# Designing a nanobody against a RelE/ParE family toxin

The target is a bacterial RelE/ParE family toxin from a type II toxin-antitoxin system.

Target sequence: MQRWKIAFYENEDGNYPVQDYLFDGKNETDFIVIFNVIQRLSRIGQYLLDTNMAKRLGGDLYELRKNRHRIIYAQDGDRFILLSAFLKKTQKTPTKELIRAKKHLEKYRKTGKCLEFNIPDSR

Starting nanobody, numbered sequentially along the chain: QVQLVESGGGSVQAGGSLRLSCAASGYPLSRAWIGWFRQAPGKEREGVAALTARRDKTYYADSVKGRFTVSLDNAKNTVYLQMNSLKPEDTALYYCAANLVPLGDFSDEYYYAYWGQGTQVTVSA

Structure prediction before any mutation:
Amino acid sequence: MQRWKIAFYENEDGNYPVQDYLFDGKNETDFIVIFNVIQRLSRIGQYLLDTNMAKRLGGDLYELRKNRHRIIYAQDGDRFILLSAFLKKTQKTPTKELIRAKKHLEKYRKTGKCLEFNIPDSR
Amino acid sequence: QVQLVESGGGSVQAGGSLRLSCAASGYPLSRAWIGWFRQAPGKEREGVAALTARRDKTYYADSVKGRFTVSLDNAKNTVYLQMNSLKPEDTALYYCAANLVPLGDFSDEYYYAYWGQGTQVTVSA
Repeated sequence: MQRWKIAFYENEDGNYPVQDYLFDGKNETDFIVIFNVIQRLSRIGQYLLDTNMAKRLGGDLYELRKNRHRIIYAQDGDRFILLSAFLKKTQKTPTKELIRAKKHLEKYRKTGKCLEFNIPDSR
Repeated sequence: QVQLVESGGGSVQAGGSLRLSCAASGYPLSRAWIGWFRQAPGKEREGVAALTARRDKTYYADSVKGRFTVSLDNAKNTVYLQMNSLKPEDTALYYCAANLVPLGDFSDEYYYAYWGQGTQVTVSA
């Protein structure tokens, strides 16, 4: 049962950077692990921070983590906004990814534009 | 919210053709992963075909390859399943399903978040 709303941040062009990342063909083989992490966020919210699947980044930013996938998100009430995504290349989150996610969060706070989507219940 | 409505089911003689439609509201199907499933009496629901326009890919179960074609009309936000050379074993309730994130296996219904009500296809010998 989904208990938290999950949404993709919408940029000025009407695109969804995190959704685009997930649909990238080179990431296709990892879909199950990415999907399971997002599904768990929708079920337990920020209790996910008690696991290795999420981490605080500071500045109201958080990070979903599985294998090399990283998705930066923020909380807005009962909604989590997926802001940006990248493949891990180093142990530390690159400064440019933090700057990009912060800019996306600032834009989201001004426009409120996002795409909420359903997460299938586990069987 | 994404909603899916199937239509175009009916009865047809073996060797005939039908085209199923799946009209969507609330989200453009060009940005979704869309699948067709079917459930015959006494059997589990199985994946038939799928389309992801973003990757320019279509997928088919072996039992329908060469006979069924899935396509998308962006202007009408509608996915079609063209079914040719129909056989009695194609008799089933056909469902349209969608997801807004990529799927690991087009035929695994677990990953589809949005479902239509189904439309019946009956193929008589």

All the structures and binding outcomes described here are computed predictions, not measurements.

## Trial 1: Tyrosine 110 to isoleucine

In the nanobody's CDR3 loop, Tyr110 hydrogen bonds to the target's Gln39 and rests against its Asp121, Ser122 and Arg123. Our calculations indicate that isoleucine here disfavors complex formation, so the starting design remains the incumbent, the best so far.

The variant cannot be placed reliably on the target, leaving its contacts unknown. Isoleucine has neither a hydroxyl nor a broad ring, and either loss could matter.

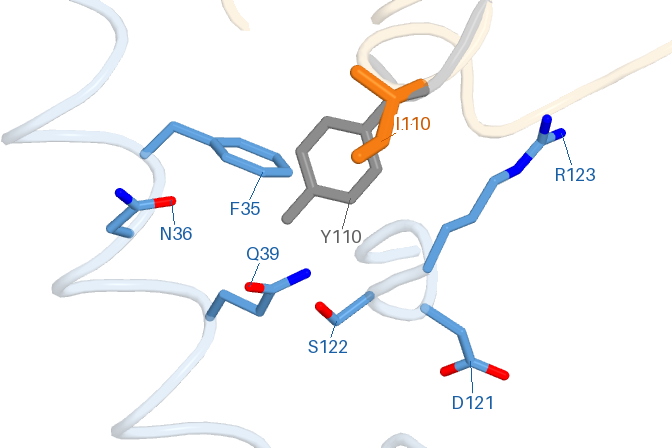
Tyrosine 110 (gray) to isoleucine (orange), overlaid on the earlier design's pose, with target residues including Gln39, Asp121 and Arg123 in blue. Here and below, any dashes link polar atoms that lie close in one sampled model; a bond that most other predictions lack is treated as absent in the text.

## Trial 2: Alanine 113 to proline

Ala113, also in CDR3, lies against target Asn118 and Pro120. The predicted verdict on proline: a neutral change, and the incumbent stays.

Proline keeps the Asn118 contact but gives up Pro120, while binder Arg31 gains a hydrogen bond to target Gln19 and a salt bridge to target Asp20. These shifts may roughly cancel.

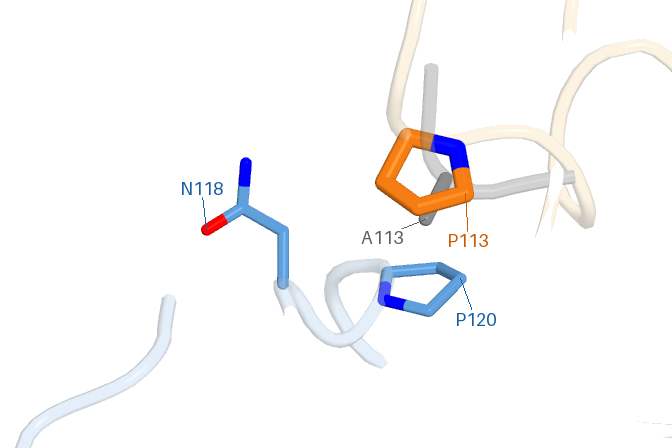
Alanine 113 to proline, beside target Asn118 and Pro120.

## Trial 3: Threonine 52 to valine and glycine 104 to proline

Thr52 in CDR2 only grazes target Phe23, and Gly104 in CDR3 scarcely reaches target Phe31 and Ile32. As far as predicted binding goes, the pair is highly beneficial, and this variant becomes the incumbent.

Val52 now packs against Phe23, and Pro104 against Phe31 and Ile32. Binder Trp33 also meets target Phe31. Valine swaps a hydroxyl for a methyl, while proline adds a nonpolar ring and restricts the backbone. Both plausibly suit this greasy patch, but neither can be credited separately.

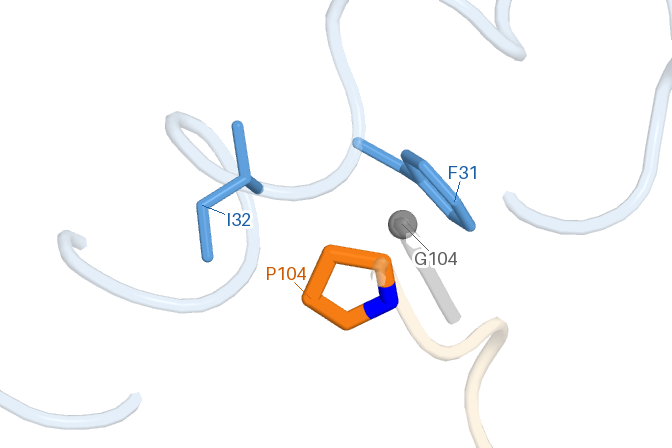
Glycine 104 to proline, with target Phe31 and Ile32.

## Trial 4: Leucine 100 to phenylalanine

Leu100 in CDR3 sits against target Leu115 and Phe117, and its backbone hydrogen bonds to target Gln19. The calculations indicate that phenylalanine strongly disfavors the complex, so leucine stays.

Phe100 keeps the same partners, but binder Trp33 loses target Phe31, and binder Tyr114 loses its hydrogen bond to target Asn118. The larger ring may fit only by nudging other parts of the interface apart.

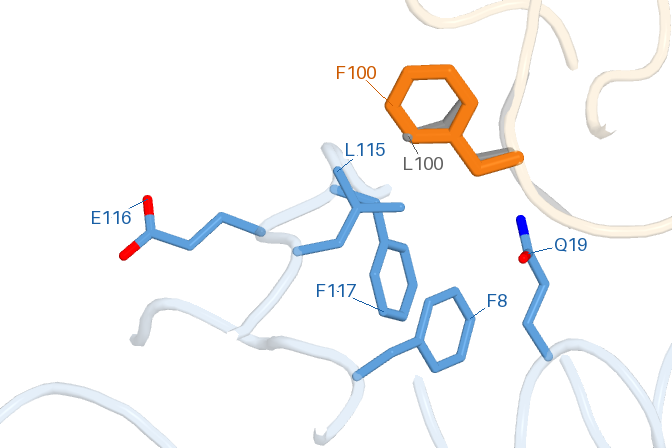
Leucine 100 to phenylalanine, near target Gln19, Leu115 and Phe117.

## Trial 5: Tyrosine 110 to asparagine

In the incumbent, Tyr110 hydrogen bonds to the target's Gln39 and Asp121 backbone, and leans on its Ser122 and Arg123. In summary, asparagine is a predicted setback and is not kept.

Asn110 merely brushes target Pro120 and Asp121. Binder Ala113 gains contact with Pro120, but binder Trp33 and Asp108 lose their links to target Phe31 and Arg123, respectively. With isoleucine also disfavored, this position seems to need tyrosine's combination of reach, ring and hydroxyl.

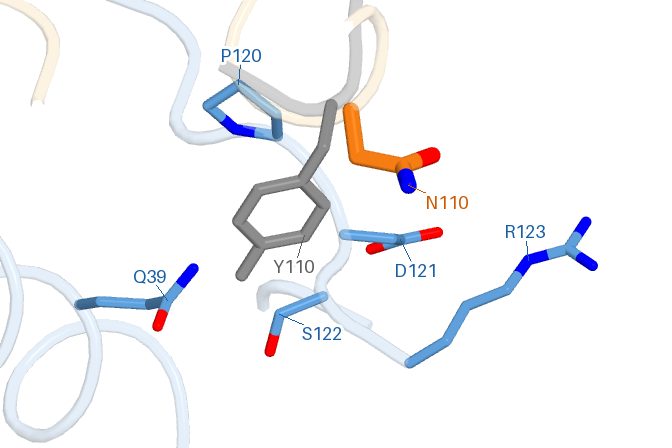
Tyrosine 110 to asparagine, with target Gln39 and Pro120 through Arg123.

## Trial 6: Valine 101 to isoleucine

Val101 in CDR3 nestles among the target's Phe8, Phe35 and Phe117. For modelled binding, isoleucine is beneficial, and it joins the incumbent.

Ile101 touches the same rings. Binder Tyr110 gains packing against target Phe35, while binder Arg55 loses packing against target Glu28. The extra carbon probably fills this aromatic pocket more fully while preserving valine's branched shape.

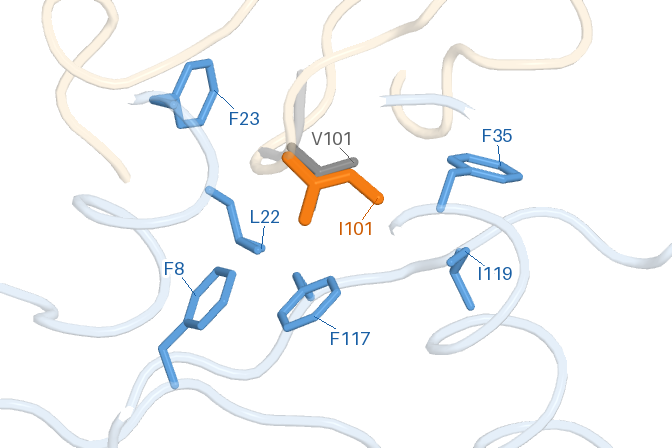
Valine 101 to isoleucine, among target residues including Phe8, Phe35 and Phe117.

## Trial 7: Aspartate 108 to threonine

Asp108 in CDR3 forms a salt bridge with target Arg123. Our calculations show threonine disfavoring complex formation, so aspartate is retained.

Thr108 makes no lasting contact with the target. Binder Tyr110 shifts from target Phe35 to Ser122, and binder Arg55 again packs against target Glu28. The likeliest cost is the lost charge pair, which a neutral side chain cannot supply.

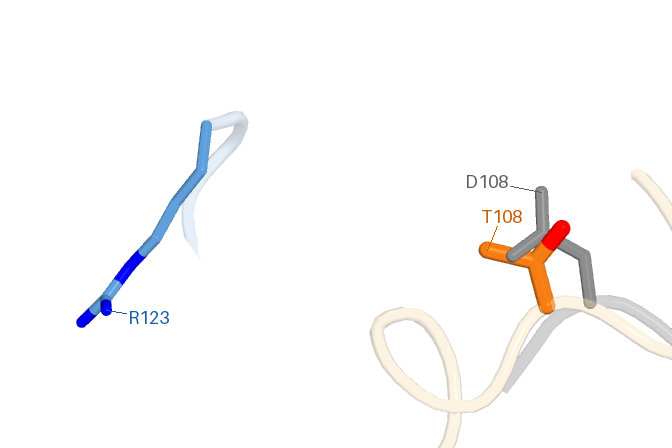
Aspartate 108 to threonine, with target Arg123.

## Trial 8: Tyrosine 114 to serine

Tyr114 in CDR3 lies along target Asn118 and hydrogen bonds to its backbone. The computed verdict on serine: a setback, leaving the incumbent unchanged.

Ser114 has no stable target partner. Binder Ile101 picks up target Phe31, but binder Arg55 stops packing against target Phe23. Serine has a hydroxyl too, yet it is probably too small to stand in for tyrosine.

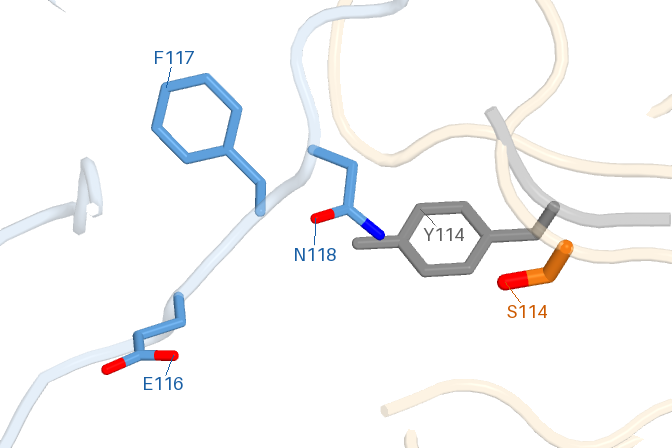
Tyrosine 114 to serine, alongside target Glu116, Phe117 and Asn118.

## Trial 9: Tyrosine 112 to lysine

Tyr112 in CDR3 makes only glancing contact with target Pro120. As far as binding goes, lysine is predicted to be severely detrimental, and it is discarded.

No trustworthy bound arrangement emerges, and the old contact does not explain so large an effect. One possibility is that the tyrosine supports the shape of CDR3 itself.

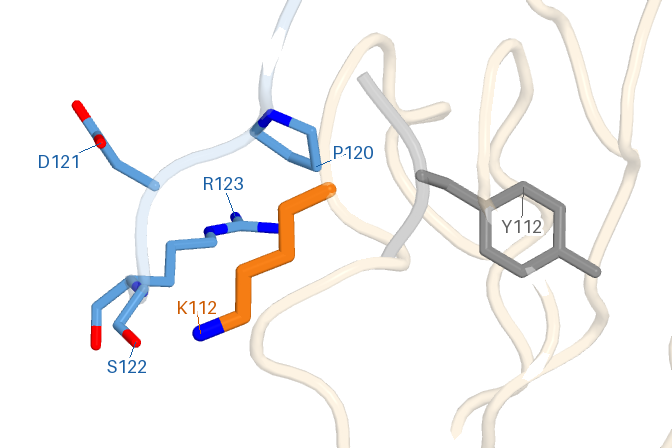
Tyrosine 112 to lysine, with target Pro120 through Arg123.

## Trial 10: Proline 102 to isoleucine

Pro102 in CDR3 is tucked against target Leu22, Phe23 and Phe31. By our calculations, isoleucine strongly disfavors the complex, so proline stays.

Ile102 touches the same residues, and binder Arg54 even adds packing against target Asp20, so the contacts do not account for the result. Proline's compact ring may hold the loop in a shape that isoleucine cannot maintain.

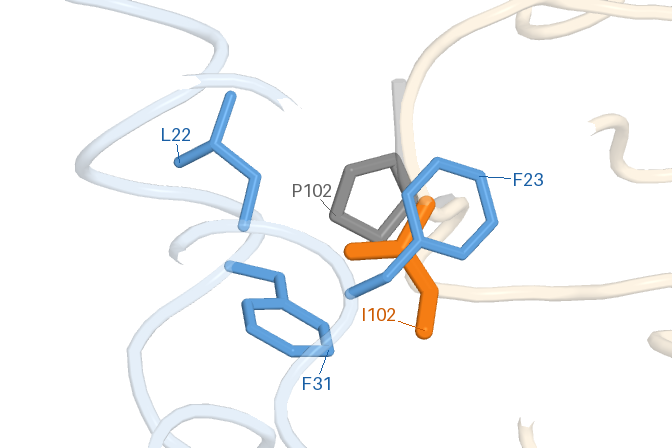
Proline 102 to isoleucine, with target Leu22, Phe23 and Phe31.

## Trial 11: Alanine 32 to isoleucine

Ala32 in CDR1 just skims target Phe23. In short, isoleucine is a neutral change in the predictions and is not carried forward.

Ile32 only brushes target Gln19 and Phe23. Binder Tyr27 gains packing against target Tyr16 and Gln19, and binder Tyr59 a hydrogen bond to target Glu28, without a net benefit. Position 32 seems too peripheral for the added bulk to matter.

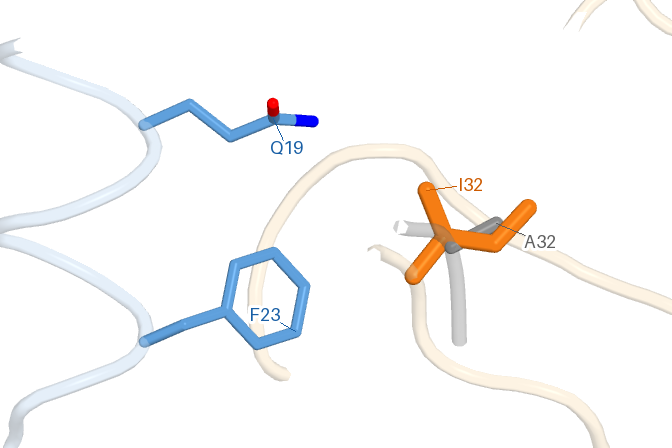
Alanine 32 to isoleucine, near target Gln19 and Phe23.

## Trial 12: Arginine 54 to valine and proline 102 to tyrosine

Arg54 in CDR2 forms a salt bridge with target Asp20 and touches target Phe23. Binder Pro102 covers target Leu22, Phe23 and Phe31. For predicted binding, the pair is very detrimental, and neither substitution is kept.

Val54 retains Phe23 but loses the salt bridge. Tyr102 keeps Phe31 but leaves Leu22 and Phe23, instead touching and hydrogen bonding to target Glu28. Binder Arg55 loses its salt bridge to Glu28, and binder Tyr111 loses target Ile32. Trial 10 makes the missing proline a suspect, but the blame cannot be divided here.

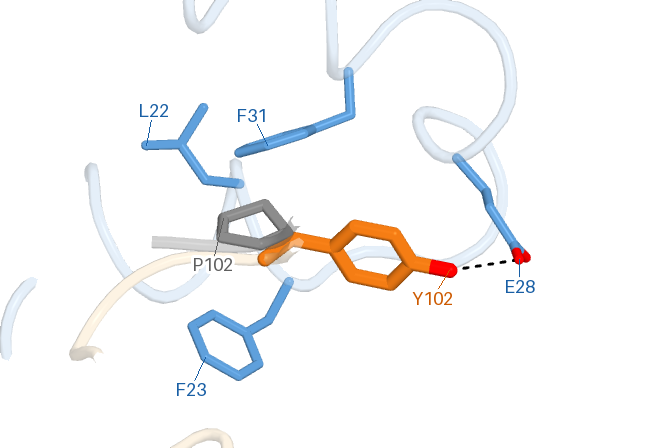
Proline 102 to tyrosine, with target Leu22, Phe23, Glu28 and Phe31.

## Trial 13: Arginine 55 to methionine

Arg55 in CDR2 lies across the target's Phe23 and Phe31, hydrogen bonds to the Phe23 backbone and forms a salt bridge with target Glu28. Our calculations indicate that methionine favors complex formation, making this variant the incumbent.

Met55 keeps the contacts with the rings and gives up the polar ones. A flexible, nonpolar chain may simply suit these rings better, since arginine's bonds must repay the cost of drawing a charge partly out of water.

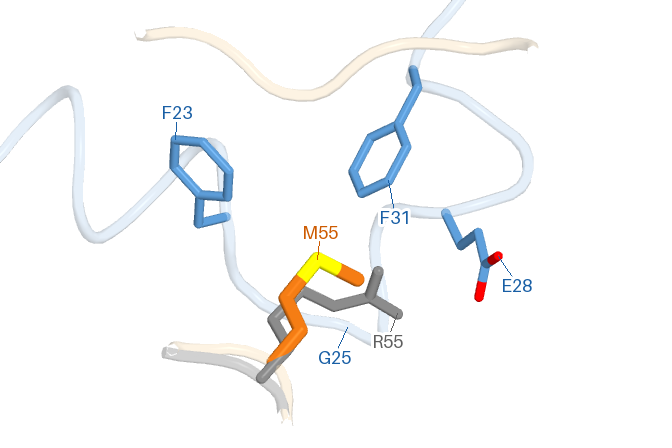
Arginine 55 to methionine, with target Phe23, Glu28 and Phe31.

## Trial 14: Methionine 55 to tyrosine

The binder's new Met55 spans target Phe23 and Phe31. The predicted verdict on tyrosine: a setback, so methionine remains.

Tyr55 keeps Phe23 but loses Phe31. Methionine and arginine can both bend along this surface, which a rigid ring probably cannot do.

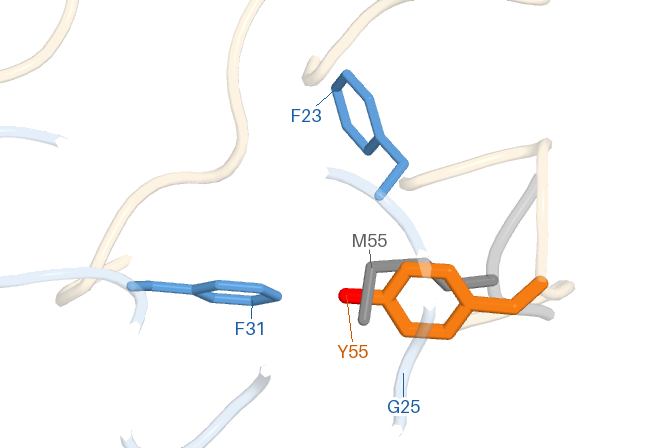
Methionine 55 to tyrosine, beside target Phe23, Gly25 and Phe31.

## Trial 15: Valine 52 to asparagine

Val52 in CDR2 rests on target Phe23. Where computed binding is concerned, asparagine is detrimental, and valine stays.

Asn52 still meets Phe23, and binder Arg54 adds packing against target Asp20, but binder Met55 loses target Phe31. A polar amide is probably a poor match for this nonpolar cluster and may unsettle its neighbors.

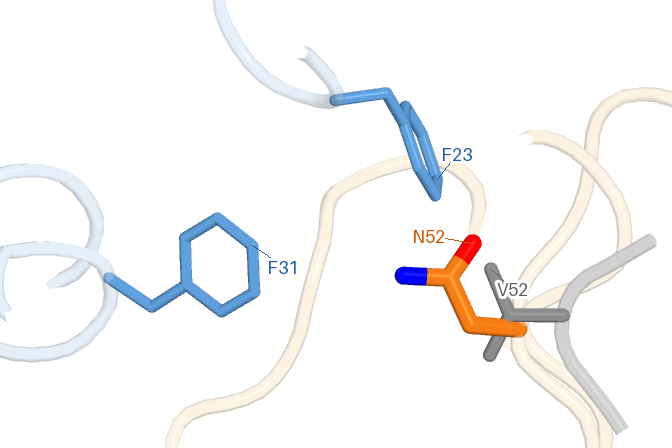
Valine 52 to asparagine, with target Phe23 and Phe31.

## Trial 16: Tyrosine 27 to valine

Tyr27 in CDR1 hydrogen bonds to target Gln19 and leans on target Leu115. The calculations suggest that valine is neutral toward complex formation, so the incumbent stands.

Val27 hardly reaches Leu115. Binder Arg31 now touches target Tyr16 and hydrogen bonds to Gln19, releasing the backbone of target Gly14, while binder Arg54 loses its own bond to Gln19. This rearrangement may compensate for the missing tyrosine.

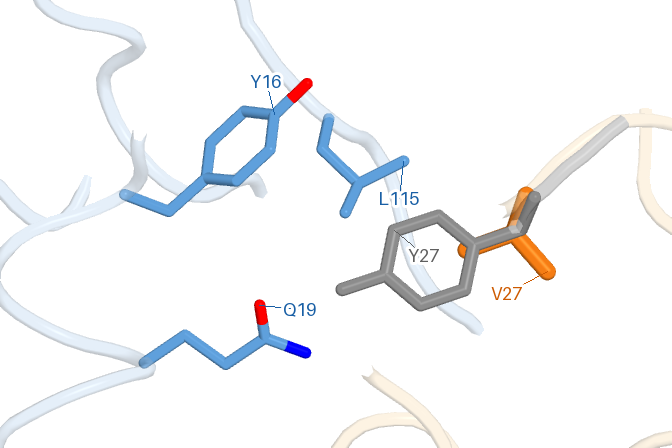
Tyrosine 27 to valine, near target Tyr16, Gln19 and Leu115.

## What this target wants from a binder

The best design carries threonine 52 to valine, arginine 55 to methionine, valine 101 to isoleucine and glycine 104 to proline. It is predicted to be far better than the starting nanobody, and its interface is modelled with confidence.

Final sequence: QVQLVESGGGSVQAGGSLRLSCAASGYPLSRAWIGWFRQAPGKEREGVAALVARMDKTYYADSVKGRFTVSLDNAKNTVYLQMNSLKPEDTALYYCAANLIPLPDFSDEYYYAYWGQGTQVTVSA

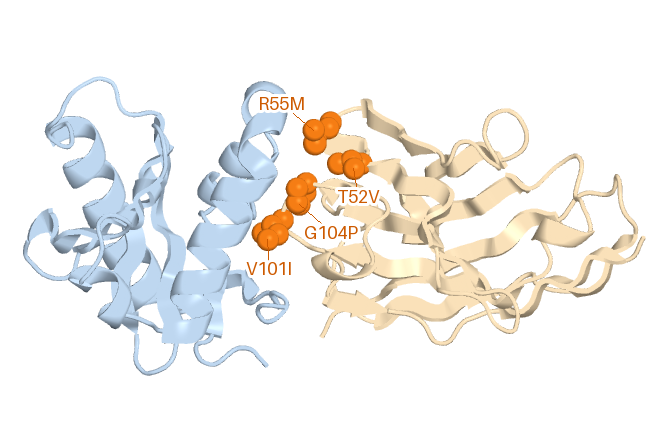
The final complex, with the target in pale blue, the binder in pale orange and the side chains that differ from the start as orange spheres.

The predictions favor closely fitted nonpolar side chains over the target's phenylalanines. Binder Val52, Met55, Pro102 and Pro104 cover the patch around target Phe23 and Phe31, although the gains from Val52 and Pro104 are seen only together. Binder Ile101 sits among target Phe8, Phe35, Phe117 and Ile119, with binder Leu100 against target Leu115 and Phe117. Shape appears to count as much as greasiness: the preferences are leucine at 100, isoleucine at 101, proline at 102 and a flexible, uncharged chain at 55.

Along the target's C-terminal stretch, the predictions favor keeping the binder's hydrogen-bonding Tyr110 and Tyr114, its negatively charged Asp108 opposite target Arg123, and its Tyr112, despite that residue's slight contact. Binder positions 27 and 32 tolerate the substitutions tried.

The same predictions argue against aromatic rings at binder positions 55 and 100, a polar amide at 52, removing the charge at 108, and replacing Pro102 or the tyrosines at 110, 112 and 114.